# A nanobody against a Nitrospira HPt domain-containing protein

The target is an HPt domain-containing protein from Nitrospira: MQTPPPASSDRVLVRIERDFESIVPGFLANRKKDLHTLHRALAEKDFRTIQLLGHRMKGDGGGYGFDRISEIGGVMELAAQRQDYAASEQHIKQLEHFLACVHIEYV

The starting nanobody, numbered sequentially like the target, is: EVQLVESGGGLVQTGGSLRLSCTASGSIFSFNLVGWYRQVPGTQYELVAGIFSSGSTVYEDSVKGRFTISRDNAKNTLYLQMNSLKPEDTGMYYCAGINRRRKTKSWGQGTQVTVSS

Backbone model:
Amino acid sequence: MQTPPPASSDRVLVRIERDFESIVPGFLANRKKDLHTLHRALAEKDFRTIQLLGHRMKGDGGGYGFDRISEIGGVMELAAQRQDYAASEQHIKQLEHFLACVHIEYV
Amino acid sequence: EVQLVESGGGLVQTGGSLRLSCTASGSIFSFNLVGWYRQVPGTQYELVAGIFSSGSTVYEDSVKGRFTISRDNAKNTLYLQMNSLKPEDTGMYYCAGINRRRKTKSWGQGTQVTVSS
């Protein structure tokens, strides 16, 4: 028995302008640090921290060209505002999946 | 269309400082990202420092701790404070802004920065 992770084997392709090549790795590394903070915050039911990080990701992602990060950040912020543990957990998992599967094509 | 005009470049000794300015003809908040680029020889520009509409900032690794980007909303002006300059910082610096909704990128004409040994 075991099929994990079957869906996570797919890449998520993101096309980024080449002039961002020097900063995108740092941006993604910071989102991985945020993921660690989000897991801790969820375990502690610290919805304020989840809301703040969601809000920041909502604002920043699109500027880099990561529309998916902005989308996840927006729904994460809303879930945390209403203190919805299950929705917050779902959106944190969505971020985790995206960061694990993202592949950058510099164009 | 928003026009961008750079100033503040010049010749400076190693270890010195310069402050670049970029003035926009319209609101700099219309950009998802506005920042300073320098041209890598050949065909590409790399973002040196940027500020997003959210206020978040980003820096190329080689300039972190030495360069500071800021904006003055009342003057529609973007600044790059460059401290501890090195000869490898020499280049043409461009102010540029990206509006992803309009799918446009606006560029200034550039200002030369030269750092002597």

Every structure and effect described here comes from prediction, and none has been confirmed by experiment.

## The binder's three loops

Round 1 makes the mutation Arg100Ser in CDR3, and the predicted effect is essentially nil. The starting design cannot be placed reliably on the target, while in the variant the small serine just grazes the target's Gly62 and Gly63. That brings no advantage, so the starting design remains the template, the best design so far and the base for the next mutation.

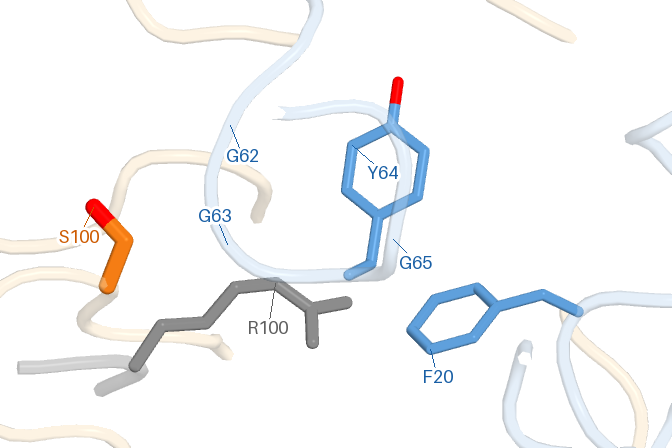
Arg100Ser near the target's Gly62, Gly63 and Tyr64, with the old side chain gray, the new one orange and target residues blue. The close-ups each come from a single predicted structure, whose polar contacts are dashed; the text counts only contacts that most of the models share.

Round 2 tries Phe52Lys in CDR2, which is inferior by the score. A flexible, charged chain replaces an aromatic ring, possibly removing a useful hydrophobic surface. Neither design has a dependable placement, so contacts cannot confirm this.

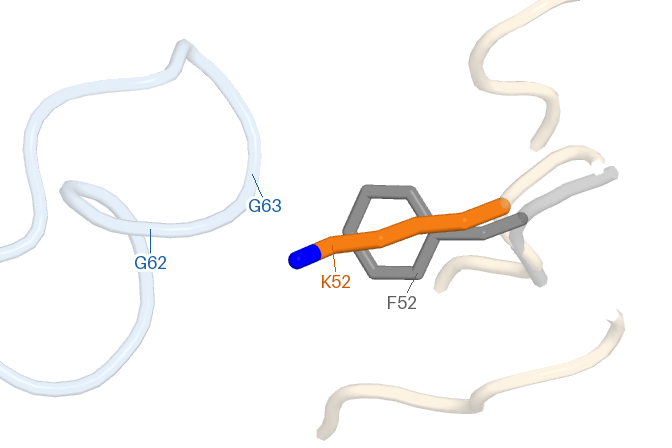
Phe52Lys with the target's Gly62 and Gly63, the old binder laid onto the new pose.

In round 3, Leu33Ser in CDR1 gives a predicted loss. The side chain becomes smaller and polar, but the binding mode stays unresolved and offers no explanation.

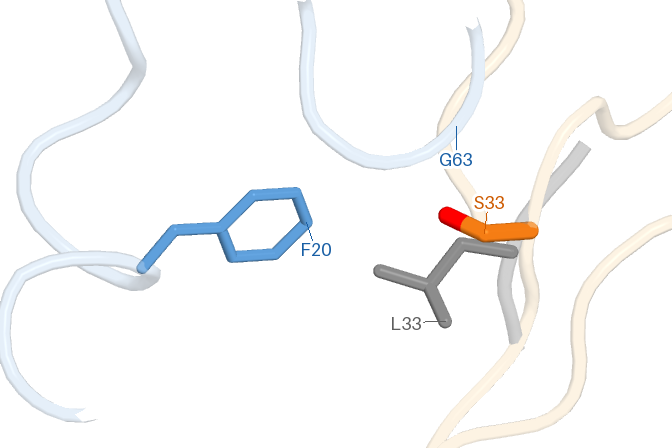
Leu33Ser with the target's Phe20 and Gly63.

Lys105Arg, in CDR3, leaves the prediction about level in round 4. The swap keeps a long, positively charged side chain, and the binder still finds no definite site. The template keeps its lysine.

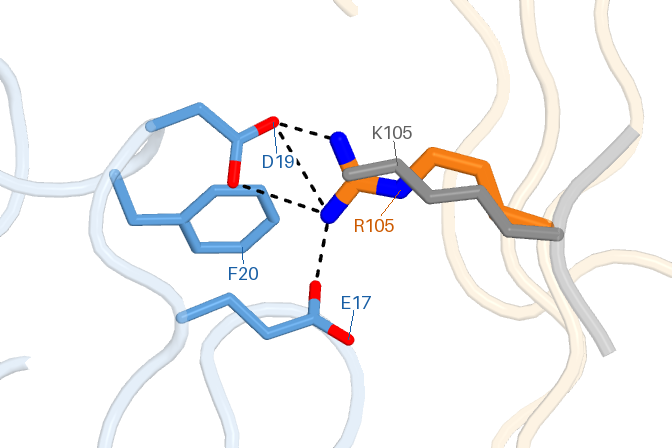
Lys105Arg with the target's Glu17, Asp19 and Phe20.

Round 5 combines Ser56Asn and Val58Tyr in CDR2 with Arg100Pro in CDR3, and the predicted effect is negative. Two side chains grow, while proline removes a charge and restricts the backbone. With the complex still uncertain, the loss cannot be assigned to any one of them.

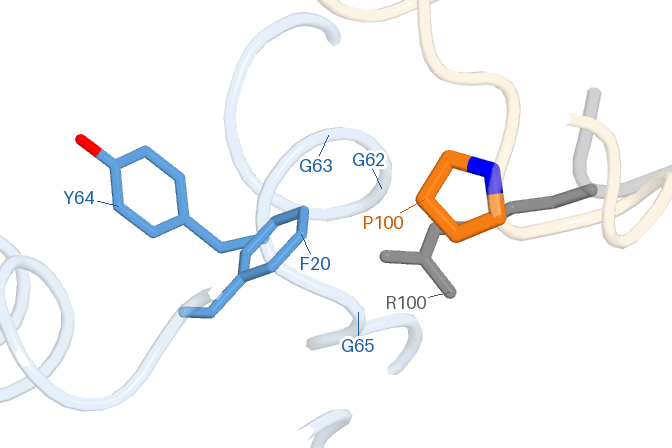
Arg100Pro with the target's Phe20 and Gly62 through Gly65.

Round 6 pairs Ser56Asn with two CDR3 mutations, Ile98Arg and Lys105Ile, a set predicted to diminish binding. In effect, a positive charge and a hydrophobic side chain trade places within CDR3. There are no trustworthy contacts to interpret, and although Ser56Asn also appears in the previous round, it is never tested alone.

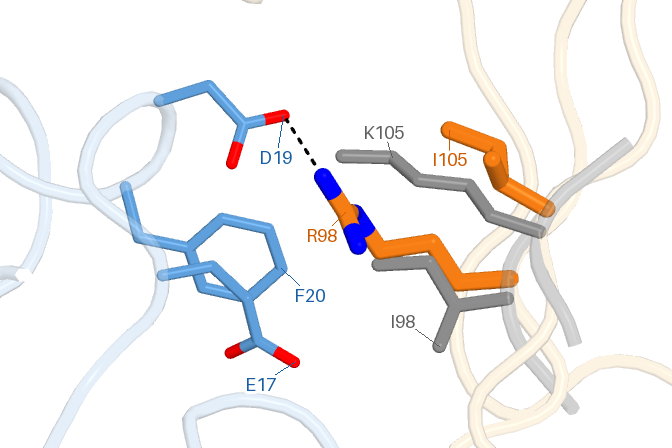
Ile98Arg and Lys105Ile with the target's Glu17, Asp19 and Phe20.

Ser54Asn in CDR2, the only mutation of round 7, is inferior by the score. A somewhat larger polar group does nothing to settle the binder on the target, so the cause remains open.

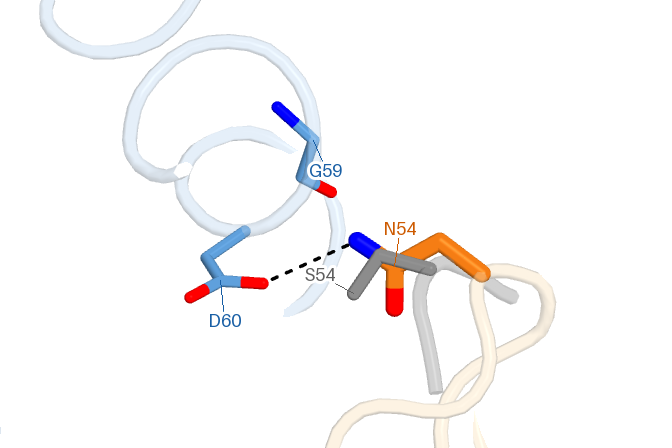
Ser54Asn with the target's Gly59 and Asp60.

Round 8 reverses a CDR3 charge with Lys105Glu, for a predicted loss. Since arginine is tolerated here, the position may prefer a positive charge, though neither model is secure enough to identify a partner.

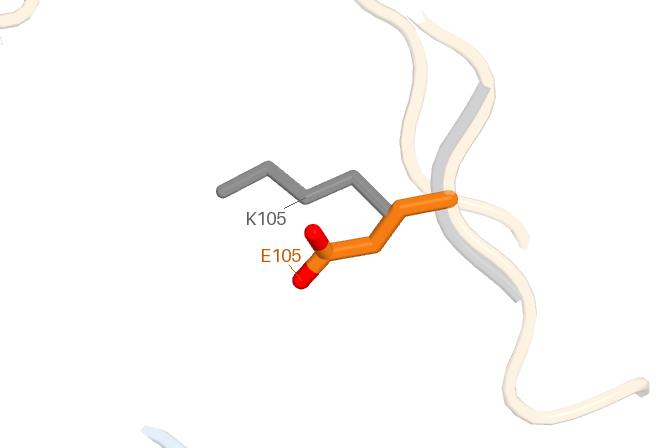
Lys105Glu, with the old binder laid onto the new pose and no target residue close enough to draw.

With Leu33Asn in round 9, the prediction hardly moves. Asparagine is polar like serine but closer to leucine in size, which hints that bulk matters more than polarity at this CDR1 position. The placement is still ambiguous, and the starting design remains the template.

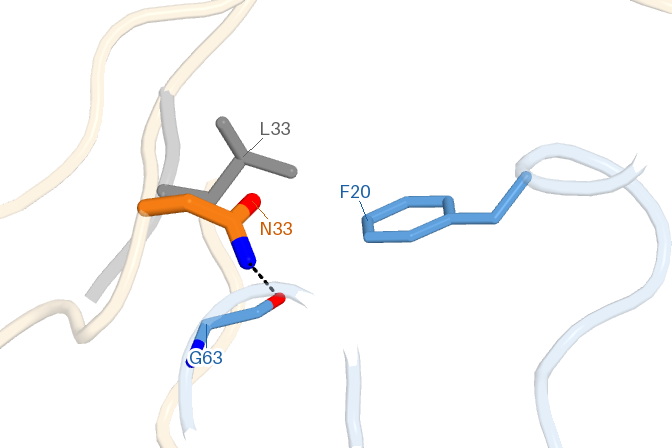
Leu33Asn with the target's Phe20 and Gly63.

## The CDR2 turn

Round 10 introduces Ser54Gly and Val58Pro in CDR2 along with Lys103Gly in CDR3, and the result is a predicted gain. The binder now has a well-defined position. Its Gly54 lies against a target helix, making a main-chain to main-chain hydrogen bond with Gly59 and another from its own backbone to Asp60. Pro58 rests against Ile23 in a target loop, while Gly103 has no consistent contact.

A glycine facing a glycine lets two backbones approach closely, and proline offers a rigid, nonpolar surface that suits isoleucine. Both are plausible contributions, but this round cannot separate the three mutations. All three enter the new template.

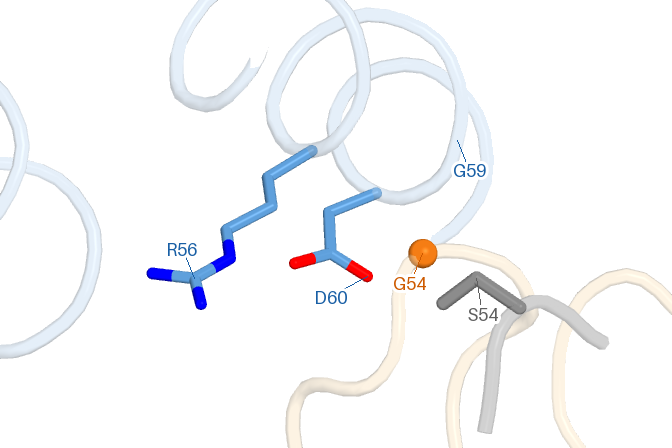
Ser54Gly with the target's Arg56, Gly59 and Asp60.

Round 11 changes three CDR2 residues, with Phe52Leu, Gly54Asp and Gly55Ala, and the predicted effect is strongly negative. In the template, Phe52 nestles among the target's Phe20, Ile23, Gly63 and Tyr64, and the backbones of Gly54 and Gly55 both hydrogen-bond to the target's Asp60. The variant loses that defined arrangement. It shrinks the ring, adds side chains to a close-fitting turn and would bring a carboxylate near Asp60, any of which could contribute.

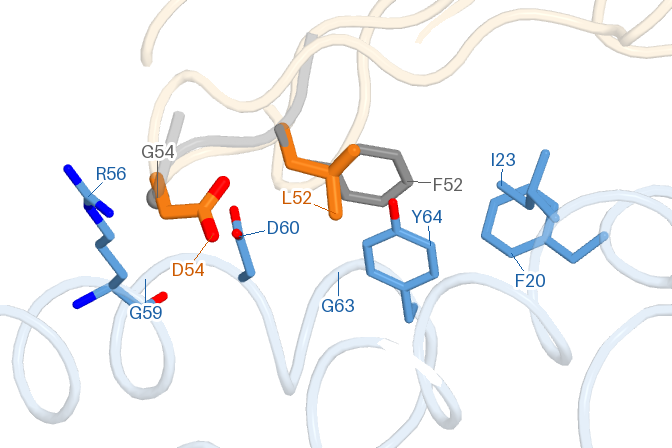
Phe52Leu and Gly54Asp, the variant laid onto the earlier design's pose, with the target's Phe20, Ile23, Gly59, Asp60 and Tyr64.

In round 12, Gly54Tyr and Pro58Ala in CDR2, together with Lys105Phe in CDR3, are predicted to diminish binding sharply. The template uses all three positions: Gly54 bonds to the target helix, Pro58 touches the target's Ile23, and Lys105 forms salt bridges with the target's Glu17 and Asp19. The variant can no longer be positioned with confidence. A tyrosine may not fit where glycine sits, but the smaller side chain at 58 and the missing charge at 105 are also suspects.

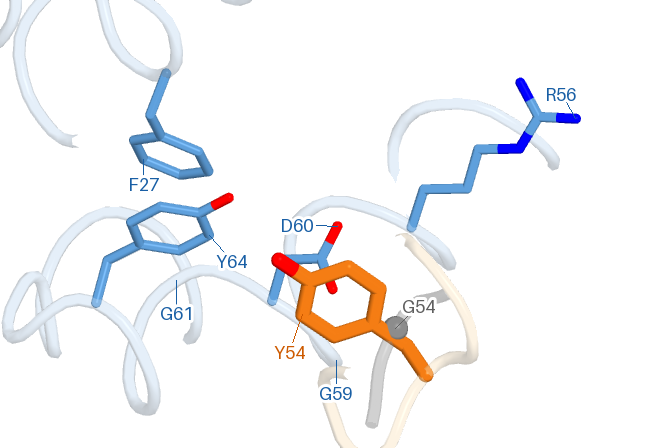
Gly54Tyr, the variant laid onto the earlier design's pose, with the target's Arg56, Gly59, Asp60 and Tyr64.

## CDR1 and the flanks of the turn

Round 13 tests Leu33Tyr in CDR1, which is superior by the score. Both leucine and tyrosine lie against the target's Phe20, so the partner is unchanged, and elsewhere the binder's Arg100 gives up its contact with the target's Gly65. The likeliest reading is that a broad aromatic ring covers Phe20 better. A preference for bulk would also fit the earlier serine and asparagine results, although those come from a design with no settled pose. Tyr33 joins the template.

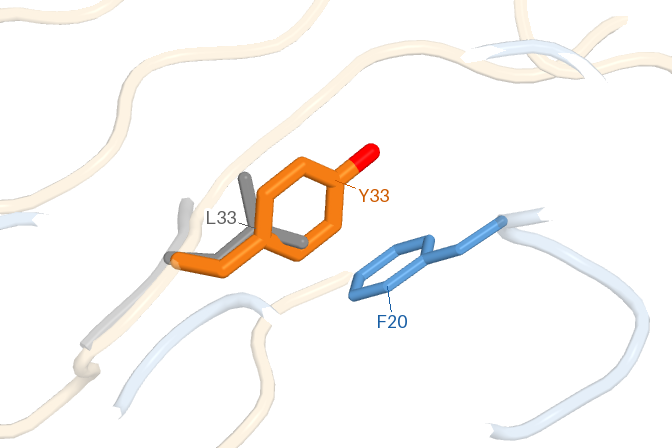
Leu33Tyr with the target's Phe20.

Round 14 applies Gly54Ser and Ser56Tyr in CDR2 and Lys105Glu in CDR3, giving a large predicted loss. In the template, Ser56 sits against the target's Asp60, bonds to it through the backbone and also hydrogen-bonds to the target's Tyr64. Gly54 holds its two bonds to the helix, and Lys105 pairs with the target's Asp19. No reliable complex survives the mutations. Crowding in the turn and repulsion between Glu105 and Asp19 are both reasonable explanations, and they cannot be told apart here.

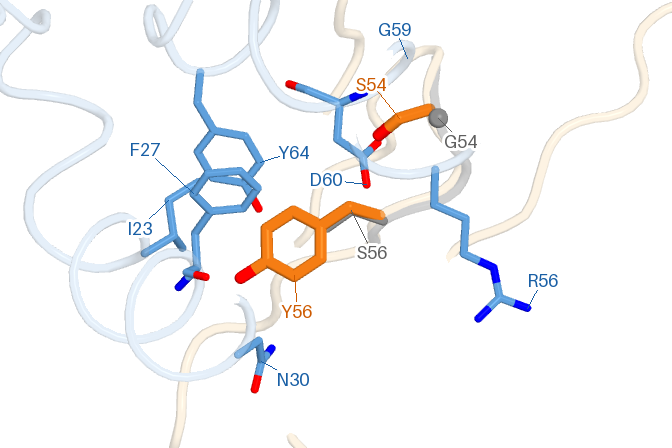
Ser56Tyr and Gly54Ser, the variant laid onto the earlier design's pose, with the target's Ile23, Gly59, Asp60 and Tyr64.

Ser53Leu, the CDR2 mutation of round 15, is predicted to boost binding. Serine hydrogen-bonds to the backbone of the target's Gly59, whereas leucine lies against that same residue. Glycine leaves a flat, exposed patch on a helix, and covering it with a nonpolar side chain is apparently worth more than a hydrogen bond for which water can compete. Leu53 is carried forward.

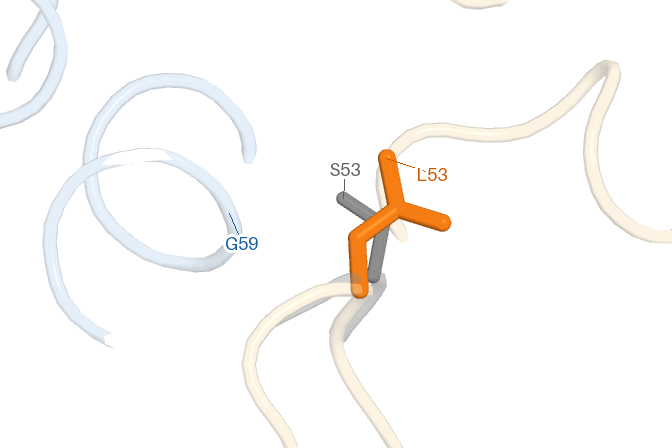
Ser53Leu with the target's Gly59.

Round 16 makes Gly54Ser on its own, and the variant is far inferior by the score. The template's Gly54 bonds through its backbone to the target's Asp60, and with serine the whole binding mode becomes uncertain. This isolates position 54: restoring the original small side chain is enough to undo the predicted fit. Either there is no room against the helix or the turn needs a backbone conformation that glycine adopts most easily. Both readings agree with the losses in the variants carrying asparagine, aspartate or tyrosine here.

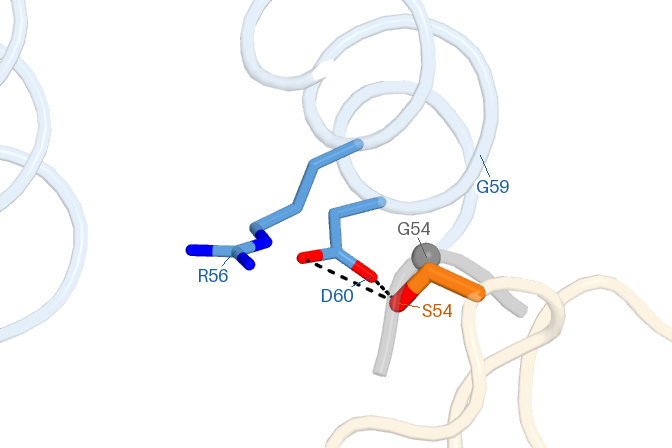
Gly54Ser with the target's Arg56, Gly59 and Asp60.

## The side chains around the target's Phe20

In round 17, Ile98Leu in CDR3 has a positive predicted effect. Both isomers contact the target's Phe20, and the new interactions appear elsewhere: the binder's Ser56 now leans against the target's Tyr64, and Arg100 gains a hydrogen bond to the backbone of that tyrosine. Moving the side-chain branch one carbon outward may let the binder seat a little better without changing the hydrophobic character of the position. Leu98 becomes part of the template.

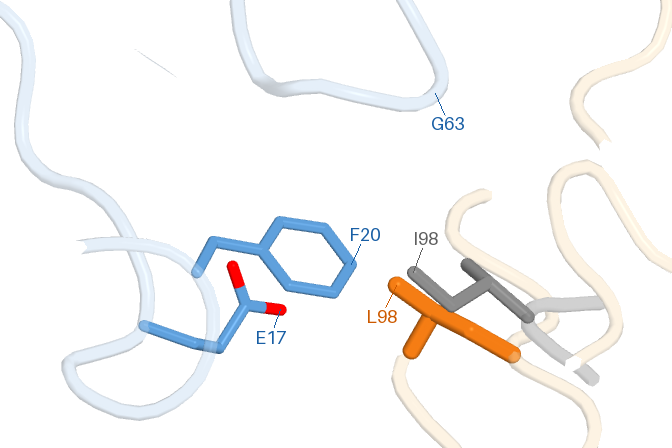
Ile98Leu with the target's Glu17, Phe20 and Gly63.

Round 18 brings together Asn32Arg in CDR1 with Phe52Leu and Gly54Ser in CDR2, for a steep predicted loss. The template's Asn32 only brushes the target's Gly63, while Phe52 and Gly54 make their central contacts with the hydrophobic patch and the helix. The variant has no dependable placement. Gly54Ser alone has a similar effect in round 16, so it could account for this result, and little can be learned about Arg32.

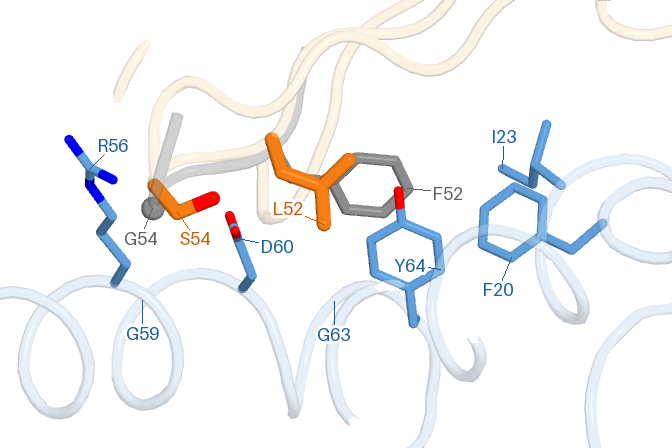
Phe52Leu and Gly54Ser, the variant laid onto the earlier design's pose, with the target's Phe20, Ile23, Gly59, Asp60 and Tyr64.

Round 19 takes Phe52Leu by itself, and it is predicted to diminish binding, though less severely. The binder stays in place. Phenylalanine touches the target's Phe20, Ile23, Gly63 and Tyr64, whereas leucine keeps Gly63 and Tyr64, picks up Asp60 and loses both Phe20 and Ile23. Nearby, the binder's Pro58 gains contact with Tyr64 as Ser56 stops leaning on it, and Arg100 touches the target's Gly65 again.

These adjustments do not make up the difference. The ring seems to be needed to span the helix and the Phe20–Ile23 patch, which would also fit the earlier loss with lysine. The template keeps Phe52.

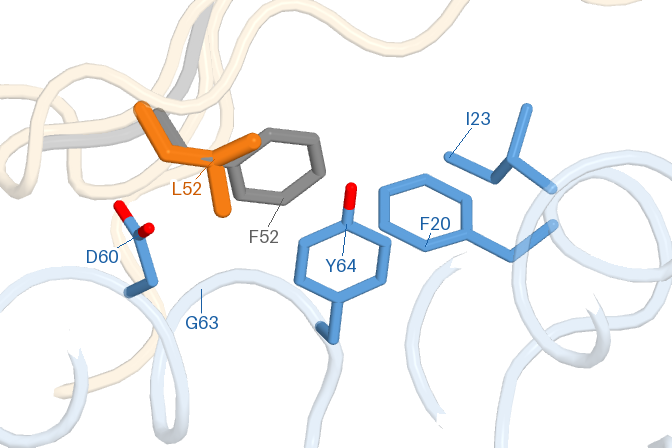
Phe52Leu with the target's Phe20, Ile23, Asp60, Gly63 and Tyr64.

## The whole interface

The best design overall is the template from round 17, which carries Leu33Tyr, Ser53Leu, Ser54Gly, Val58Pro, Ile98Leu and Lys103Gly. It is far superior to the start by the score, and its interface is predicted with confidence.

Its sequence is: EVQLVESGGGLVQTGGSLRLSCTASGSIFSFNYVGWYRQVPGTQYELVAGIFLGGSTPYEDSVKGRFTISRDNAKNTLYLQMNSLKPEDTGMYYCAGLNRRRGTKSWGQGTQVTVSS

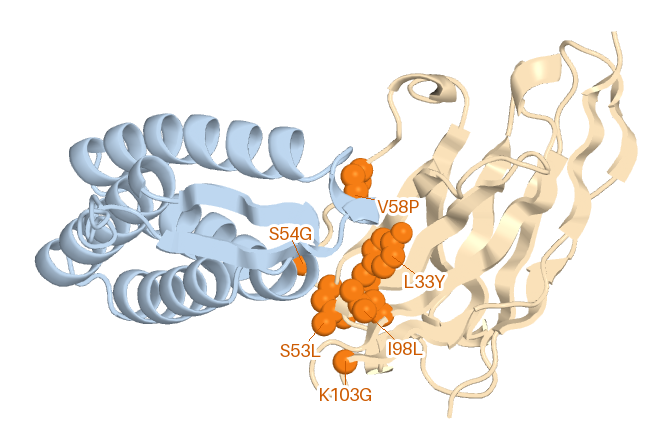
The whole final complex, with the target pale blue, the binder pale orange and the side chains that differ from the start as orange spheres.

On this target, the predictions favor a hydrophobic cradle for Phe20 and Ile23. The binder's Tyr33, Phe52, Leu98 and framework Leu47 surround Phe20, while Leu47, Phe52 and Pro58 meet Ile23. Aromatic rings do better than leucine at 33 and 52, and leucine does better than isoleucine at 98. Leu47 is never varied, and Pro58 is never tested alone.

Along the target helix from Gly59 to Tyr64, the predictions favor a close backbone approach. Glycine at binder position 54 is the clearest requirement, with a nonpolar leucine beside it at 53 to cover Gly59. The binder's Gly55 and Ser56 add backbone bonds to Asp60, and Ser56 also bonds to Tyr64. Larger residues at 55 and 56 appear only in losing combinations, so the case for keeping them small is less direct.

At the target's acidic edge, the modelled complex pairs the binder's Arg100 with Glu17 and Lys105 with Asp19, which also accepts a hydrogen bond from framework Tyr37. Arg100 further bonds to the target backbone at Gly62, Gly63 and Tyr64, although it is never changed once the pose is established. The predictions favor keeping these positive charges, and they argue against an acidic residue at 105, the loss of the ring at 52 and, above all, a side chain at 54.